Binder design against a Pseudomonas baetica phage tail assembly chaperone

The target is the phage tail assembly chaperone from Pseudomonas baetica.

Target sequence: MPRLTKTFAIGSRTYTIRQMNAVDGSMMLQKMQPMITSFLRNYDDIVVRLTSRRGLHVAGWILAFGNLMEAITAPLYEKGKPVIPEEKREAVEAELIADTVNTILEGVLHNGEQMTIEHFAGRYEELSAVLVTVFQHNFHGAWRERFHMPEDYDYGTSTPRSLERAQEAYTQSALVYTVVTSSLASYGELHTLFNTEDIYNMYETVCRKSFEEMEFHKQAQREAAQQR

Starting binder sequence: MEKEELIEIFERAVEAWERGDRKRFIELMRELKEKYPPSRRLSLWNFVMEYNDEFLEEVEENPDDPIFDEVIRYLRRFRRFLV

All structures and outcomes described here are computed predictions, plausible but not verified by measurement.

Trial 1 makes F78H in helix 4 of the starting binder, where F78 rests against target M69 and E70. For this binder, the edit is predicted to be binding-neutral, and it is not kept. The histidine loses M69 but stays against E70 and hydrogen-bonds to it, so a polar contact may offset the lost hydrophobic one.

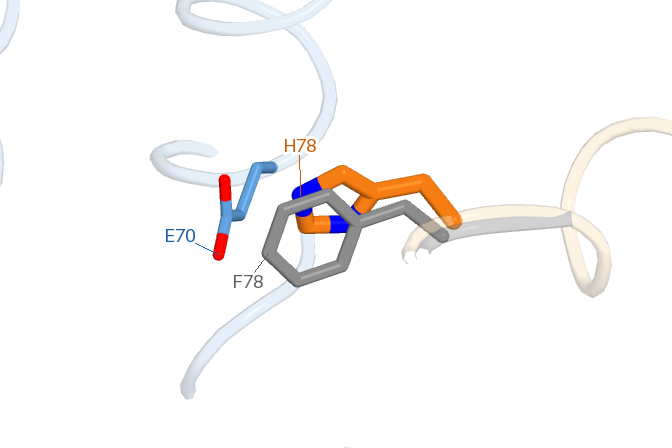
F78H beside target E70, with the old binder laid onto the new pose, the old side chain in gray, the new one in orange and the target residue in blue. Only one of the repeated predictions is pictured each time, with dashes for its possible hydrogen bonds; the text counts only contacts that most of the models share.

Trial 2 makes L44M in binder helix 3, where L44 only grazes target Y124. When the edit is modeled, the complex is stabilized, and this becomes the best design so far. The methionine reaches target F65 and M69, while binder N46 settles against target Y124. The longer, flexible side chain probably reaches this hydrophobic patch more easily.

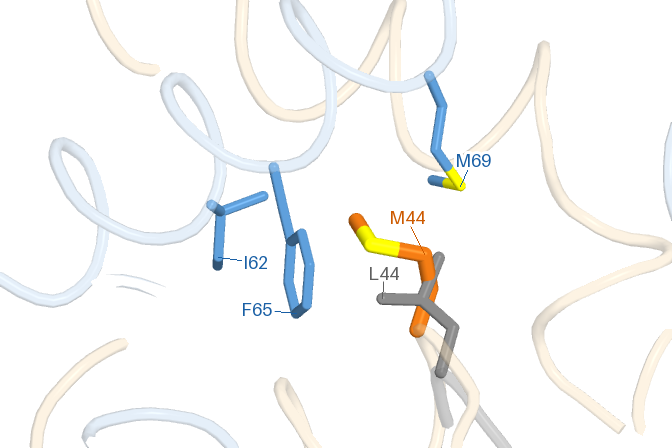
L44M with target I62, F65 and M69, the old binder laid onto the new pose.

Trial 3 combines E50R/F78H. Binder E50, in helix 3, brushes target G122 and Y124, and binder F78 lies against target M69 and E70. With both edits in place, the binder is predicted to match the best design so far, and neither is kept. The arginine leans on target Y124, and the histidine retains only target E70. Small gains and losses may cancel.

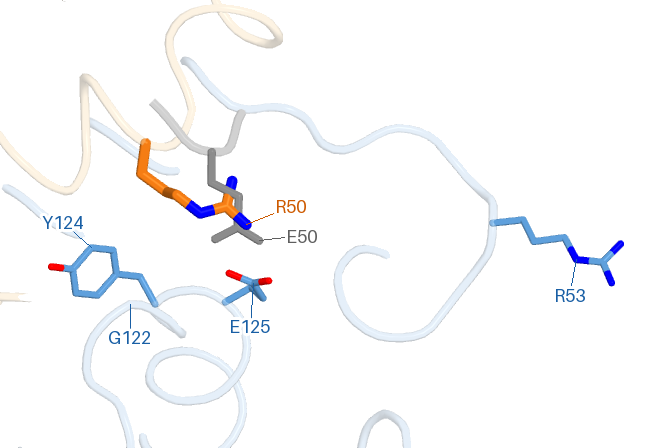
E50R with target R53, G122, Y124 and E125.

Trial 4 alters binder helix 4 by Y74A. The tyrosine lies across target L63, G66, N67 and E70, hydrogen-bonding to N67 and E70. The predicted grip on the target is loosened, and the edit is dropped. Alanine touches only L63, and the pose shifts. It is likely too short to span this stretch of target helix, and its methyl group cannot supply the hydrogen bonds.

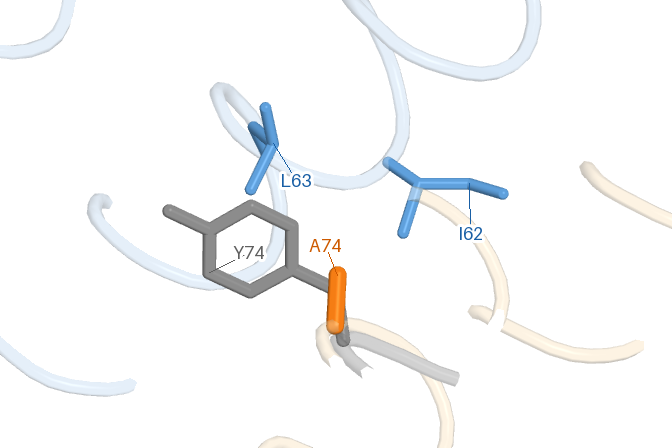
Y74A with target I62 and L63, the old binder laid onto the new pose.

Trial 5 combines R40Y/F78E. R40, in a binder loop, lightly touches target A121 and Y124, while binder F78 covers target M69 and E70. The pair is predicted to hinder binding and is dropped. Binder Y40 hydrogen-bonds through its backbone to target Y124, but binder E78 finds no stable partner. Trading a ring for a negative charge near target E70 is a plausible cause, though neither edit is tested alone.

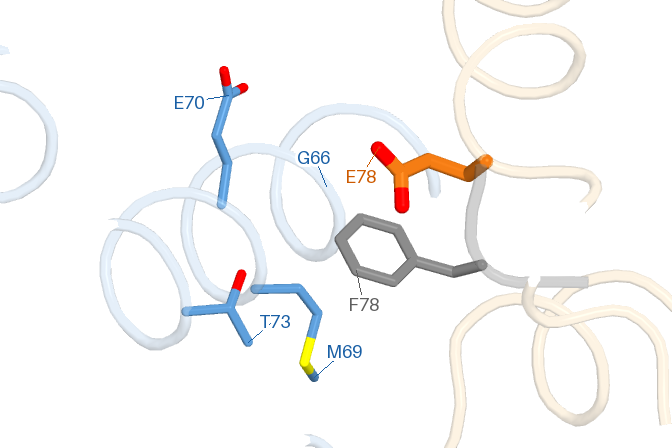
F78E with target G66, M69, E70 and T73.

Trial 6 makes Y74Q, replacing the binder tyrosine that contacts target L63, G66, N67 and E70. The modeled complex is about as stable as before, so the tyrosine stays. Glutamine gives up L63 but still touches G66 and hydrogen-bonds to N67 and E70. Set beside the alanine result, this suggests that the polar contacts matter more than the ring.

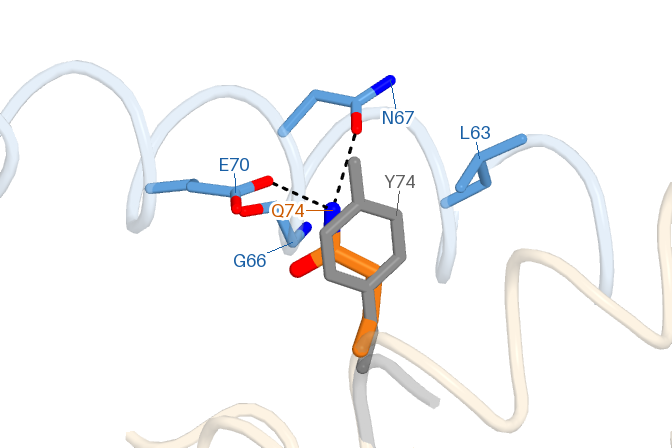
Y74Q with target L63, G66, N67 and E70.

Trial 7 makes F68I in binder helix 4, where F68 sits against target A59. With this edit, the binder is predicted to underperform the best design so far, and F68 stays. Isoleucine makes no lasting target contact, and binder N46 loses its packing with target Y124, although binder Y51 gains contact there. The shorter, branched side chain probably cannot reach as far as the ring.

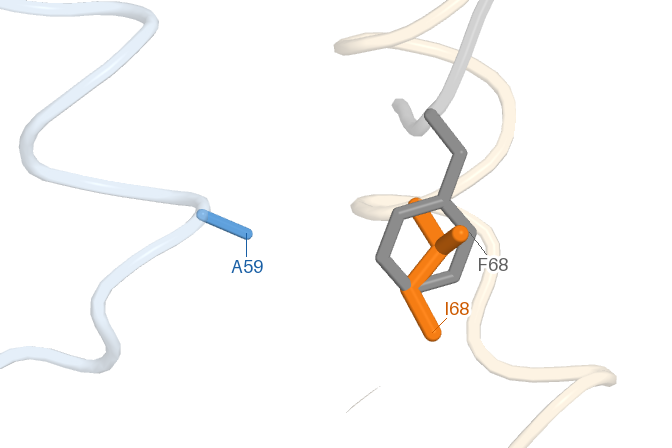
F68I with target A59.

Trial 8 alters the binder by Y74K, again replacing the tyrosine that spans target L63, G66, N67 and E70. The computed grip is tightened, and the edit joins L44M in the best design so far. Lysine keeps the L63 contact and the N67 hydrogen bond, and forms a salt bridge with E70. Its long hydrocarbon stem and charged tip appear to suit a surface that runs from nonpolar to acidic. Changes elsewhere may contribute, as binder R41 pairs with target E90 and binder L42 reaches target F65 and V101.

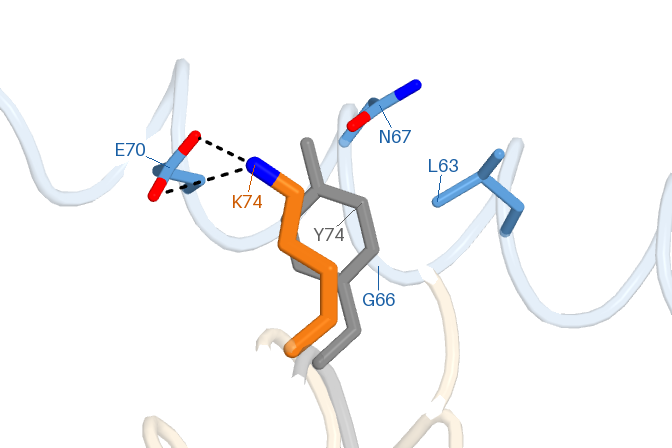
Y74K with target L63, G66, N67 and E70.

Trial 9 makes F47M in binder helix 3, where F47 nestles among target W61, I62, F65, Y124 and E125. For this binder, the edit is expected to be binding-neutral, and it is not kept. Methionine holds on to the aromatic W61, F65 and Y124, and binder Y51 gains contact with target W61, which may make up for the missing ring.

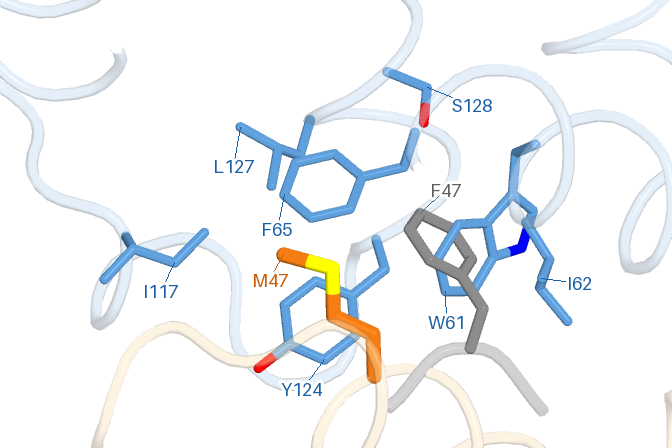
F47M with target W61, I62, F65, Y124 and their neighbors.

Trial 10 makes the reversion M44L. Binder M44 now touches target I62, G66 and M69. When the edit is modeled, the stability of the complex is essentially unaffected, and methionine stays. Leucine here contacts target I62, F65 and G66, which it does not do in the starting binder. The advantage of methionine therefore seems to depend on the rest of the interface.

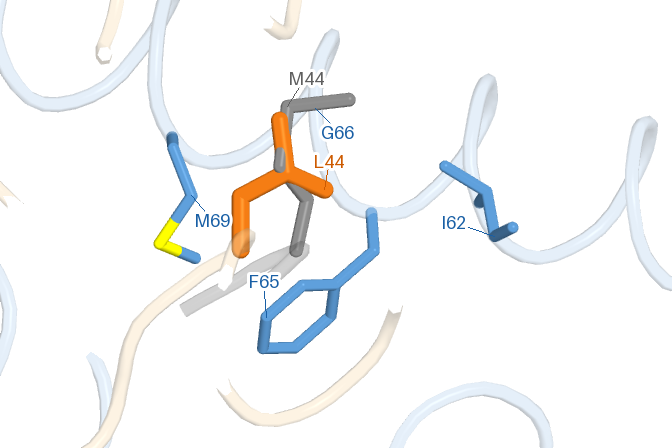
M44L with target I62, F65, G66 and M69.

Trial 11 makes L42W in the binder loop, where L42 occupies a hydrophobic pocket formed by target F65, V101, I117, Y124 and L127. With tryptophan in place, the binder is predicted to be level with the best design so far, and the edit is not kept. The large ring adds target M69 and I97 but loses V101, so its bulk may shift the contacts without improving the fit.

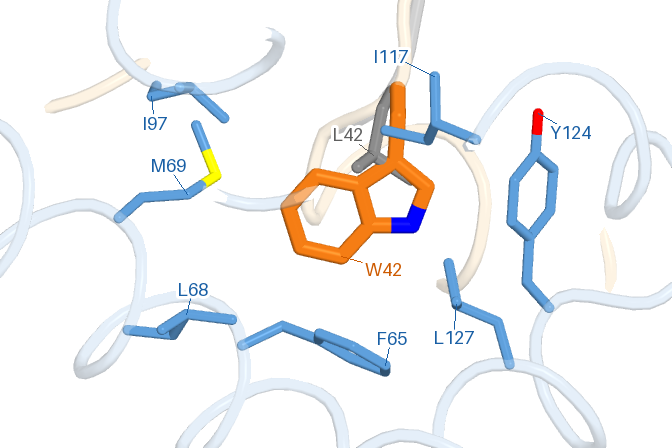
L42W with target F65, L68, M69, I97, I117, Y124 and L127.

Trial 12 alters the binder by L42F/R80G. L42 sits in the same pocket, while R80, in binder helix 4, touches target E90, forms a salt bridge with target E86 and lies near the like charge of target R89. The predicted grip is tightened, and both edits enter the best design so far. Phenylalanine keeps target F65, V101, I117 and L127, leaves Y124, and adds L68, M69, I97 and L131. Glycine hardly reaches target E90, and the backbone of binder S43 gains a hydrogen bond to target Y124. A better-filled pocket and relief of charge repulsion are both plausible reasons, but their shares cannot be separated.

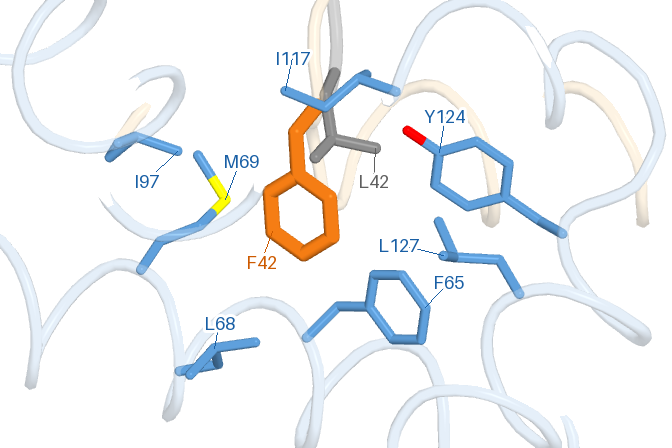
L42F with target F65, L68, M69, I97, I117, Y124 and L127.

Trial 13 makes F47M in this new background, where binder F47 contacts target V58, W61, I62, F65 and Y124. For this binder, the edit is predicted to hinder binding, and it is dropped. Methionine loses V58, and binder F42 slips away from target L68 and M69. Since the same edit is neutral in trial 9, the ring at position 47 may matter chiefly when it helps seat F42.

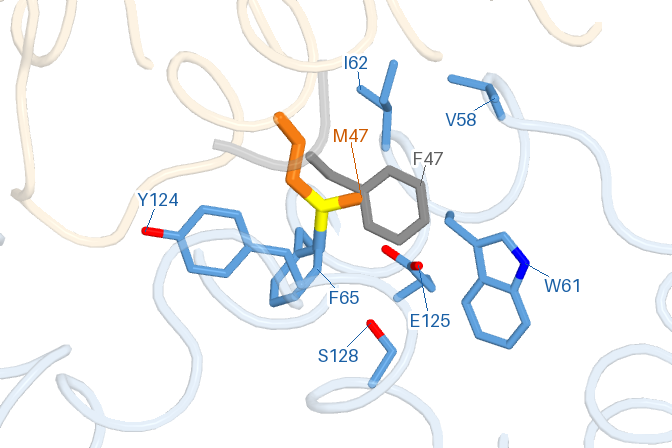
F47M with target V58, W61, I62, F65, Y124 and their neighbors.

Trial 14 makes R40K in the binder loop, where R40 now leans on target E118. In the model, the complex is about equally stable, and arginine stays. Lysine makes the same contact and no others change, suggesting that either long, positive side chain serves beside this acidic residue.

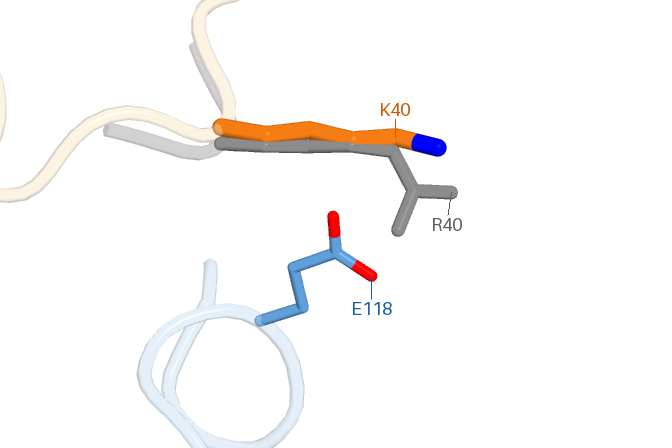
R40K with target E118.

Trial 15 makes R40G, removing the binder side chain that lies against target E118. With glycine in place, the binder is predicted to fall behind the best design so far, and the edit is dropped. The E118 contact disappears. Binder G40 gains a backbone hydrogen bond to target Y124 while binder S43 loses its own, and binder M44 and F47 lose target F65 and V58, respectively. A more flexible loop may be unsettling the neighboring helix.

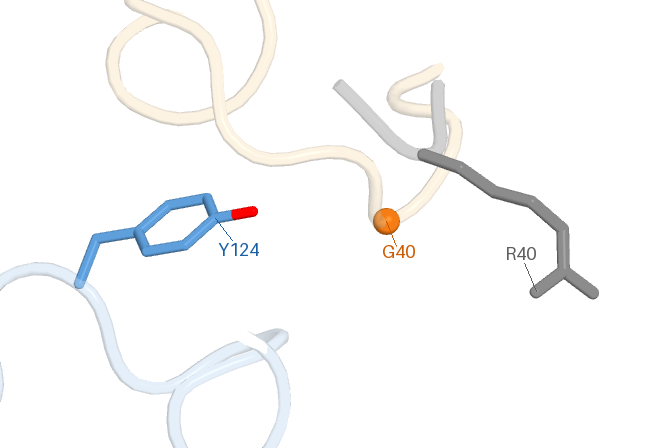
R40G with target Y124, the old binder laid onto the new pose.

Trial 16 alters binder helix 4 by L75F, at a leucine with no consistent target contact. The modeled grip is loosened, and leucine stays. The ring reaches target I62, but binder M44 loses that same residue, binder R40 leaves target E118, and binder S43 loses its hydrogen bond to target Y124. The added bulk probably crowds a patch that is already occupied.

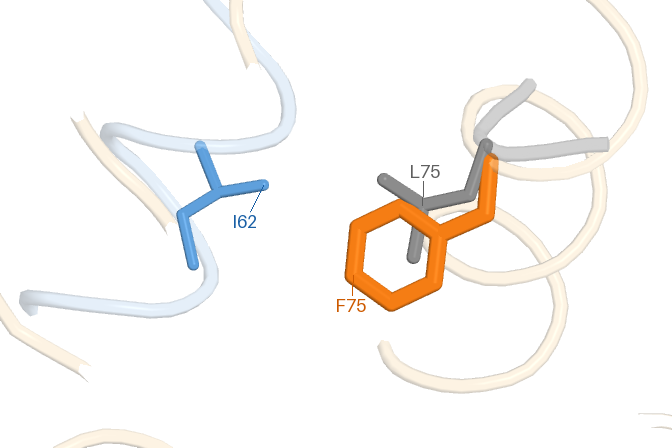
L75F with target I62.

The best design overall carries L42F/L44M/Y74K/R80G. It is predicted to be a far better binder than the starting design, and its interface is modeled with confidence.

Final binder sequence: MEKEELIEIFERAVEAWERGDRKRFIELMRELKEKYPPSRRFSMWNFVMEYNDEFLEEVEENPDDPIFDEVIRKLRRFRGFLV

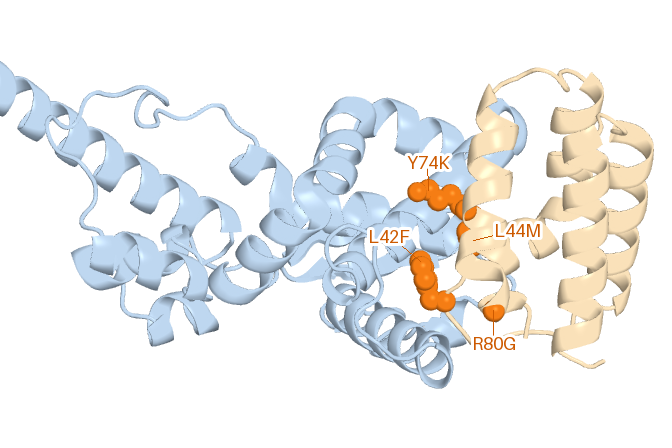
The whole final complex, with the target in pale blue, the binder in pale orange and the side chains that differ from the start as orange spheres.

The predictions favor a binder that fills the target's hydrophobic surface with closely fitting side chains. Binder F42, adopted together with G80, occupies the pocket around target F65, I97, V101 and L127. Binder M44 covers target I62, F65 and M69, with leucine a workable substitute in one background, and binder F47 lies against target W61 and Y124, its ring preferred in the design carrying F42. In helix 4, binder F68 reaches target A59, and binder F78 and F81 meet target M69, with histidine tolerated at 78.

At the polar edges, the predictions favor long, positive side chains: lysine at binder position 74 for target N67 and E70, and arginine or lysine at binder position 40 beside target E118. They argue against cutting either side chain short, against isoleucine at binder position 68 and against phenylalanine at 75. Less certainly, they also disfavor a negative charge at binder position 78, close to target E70.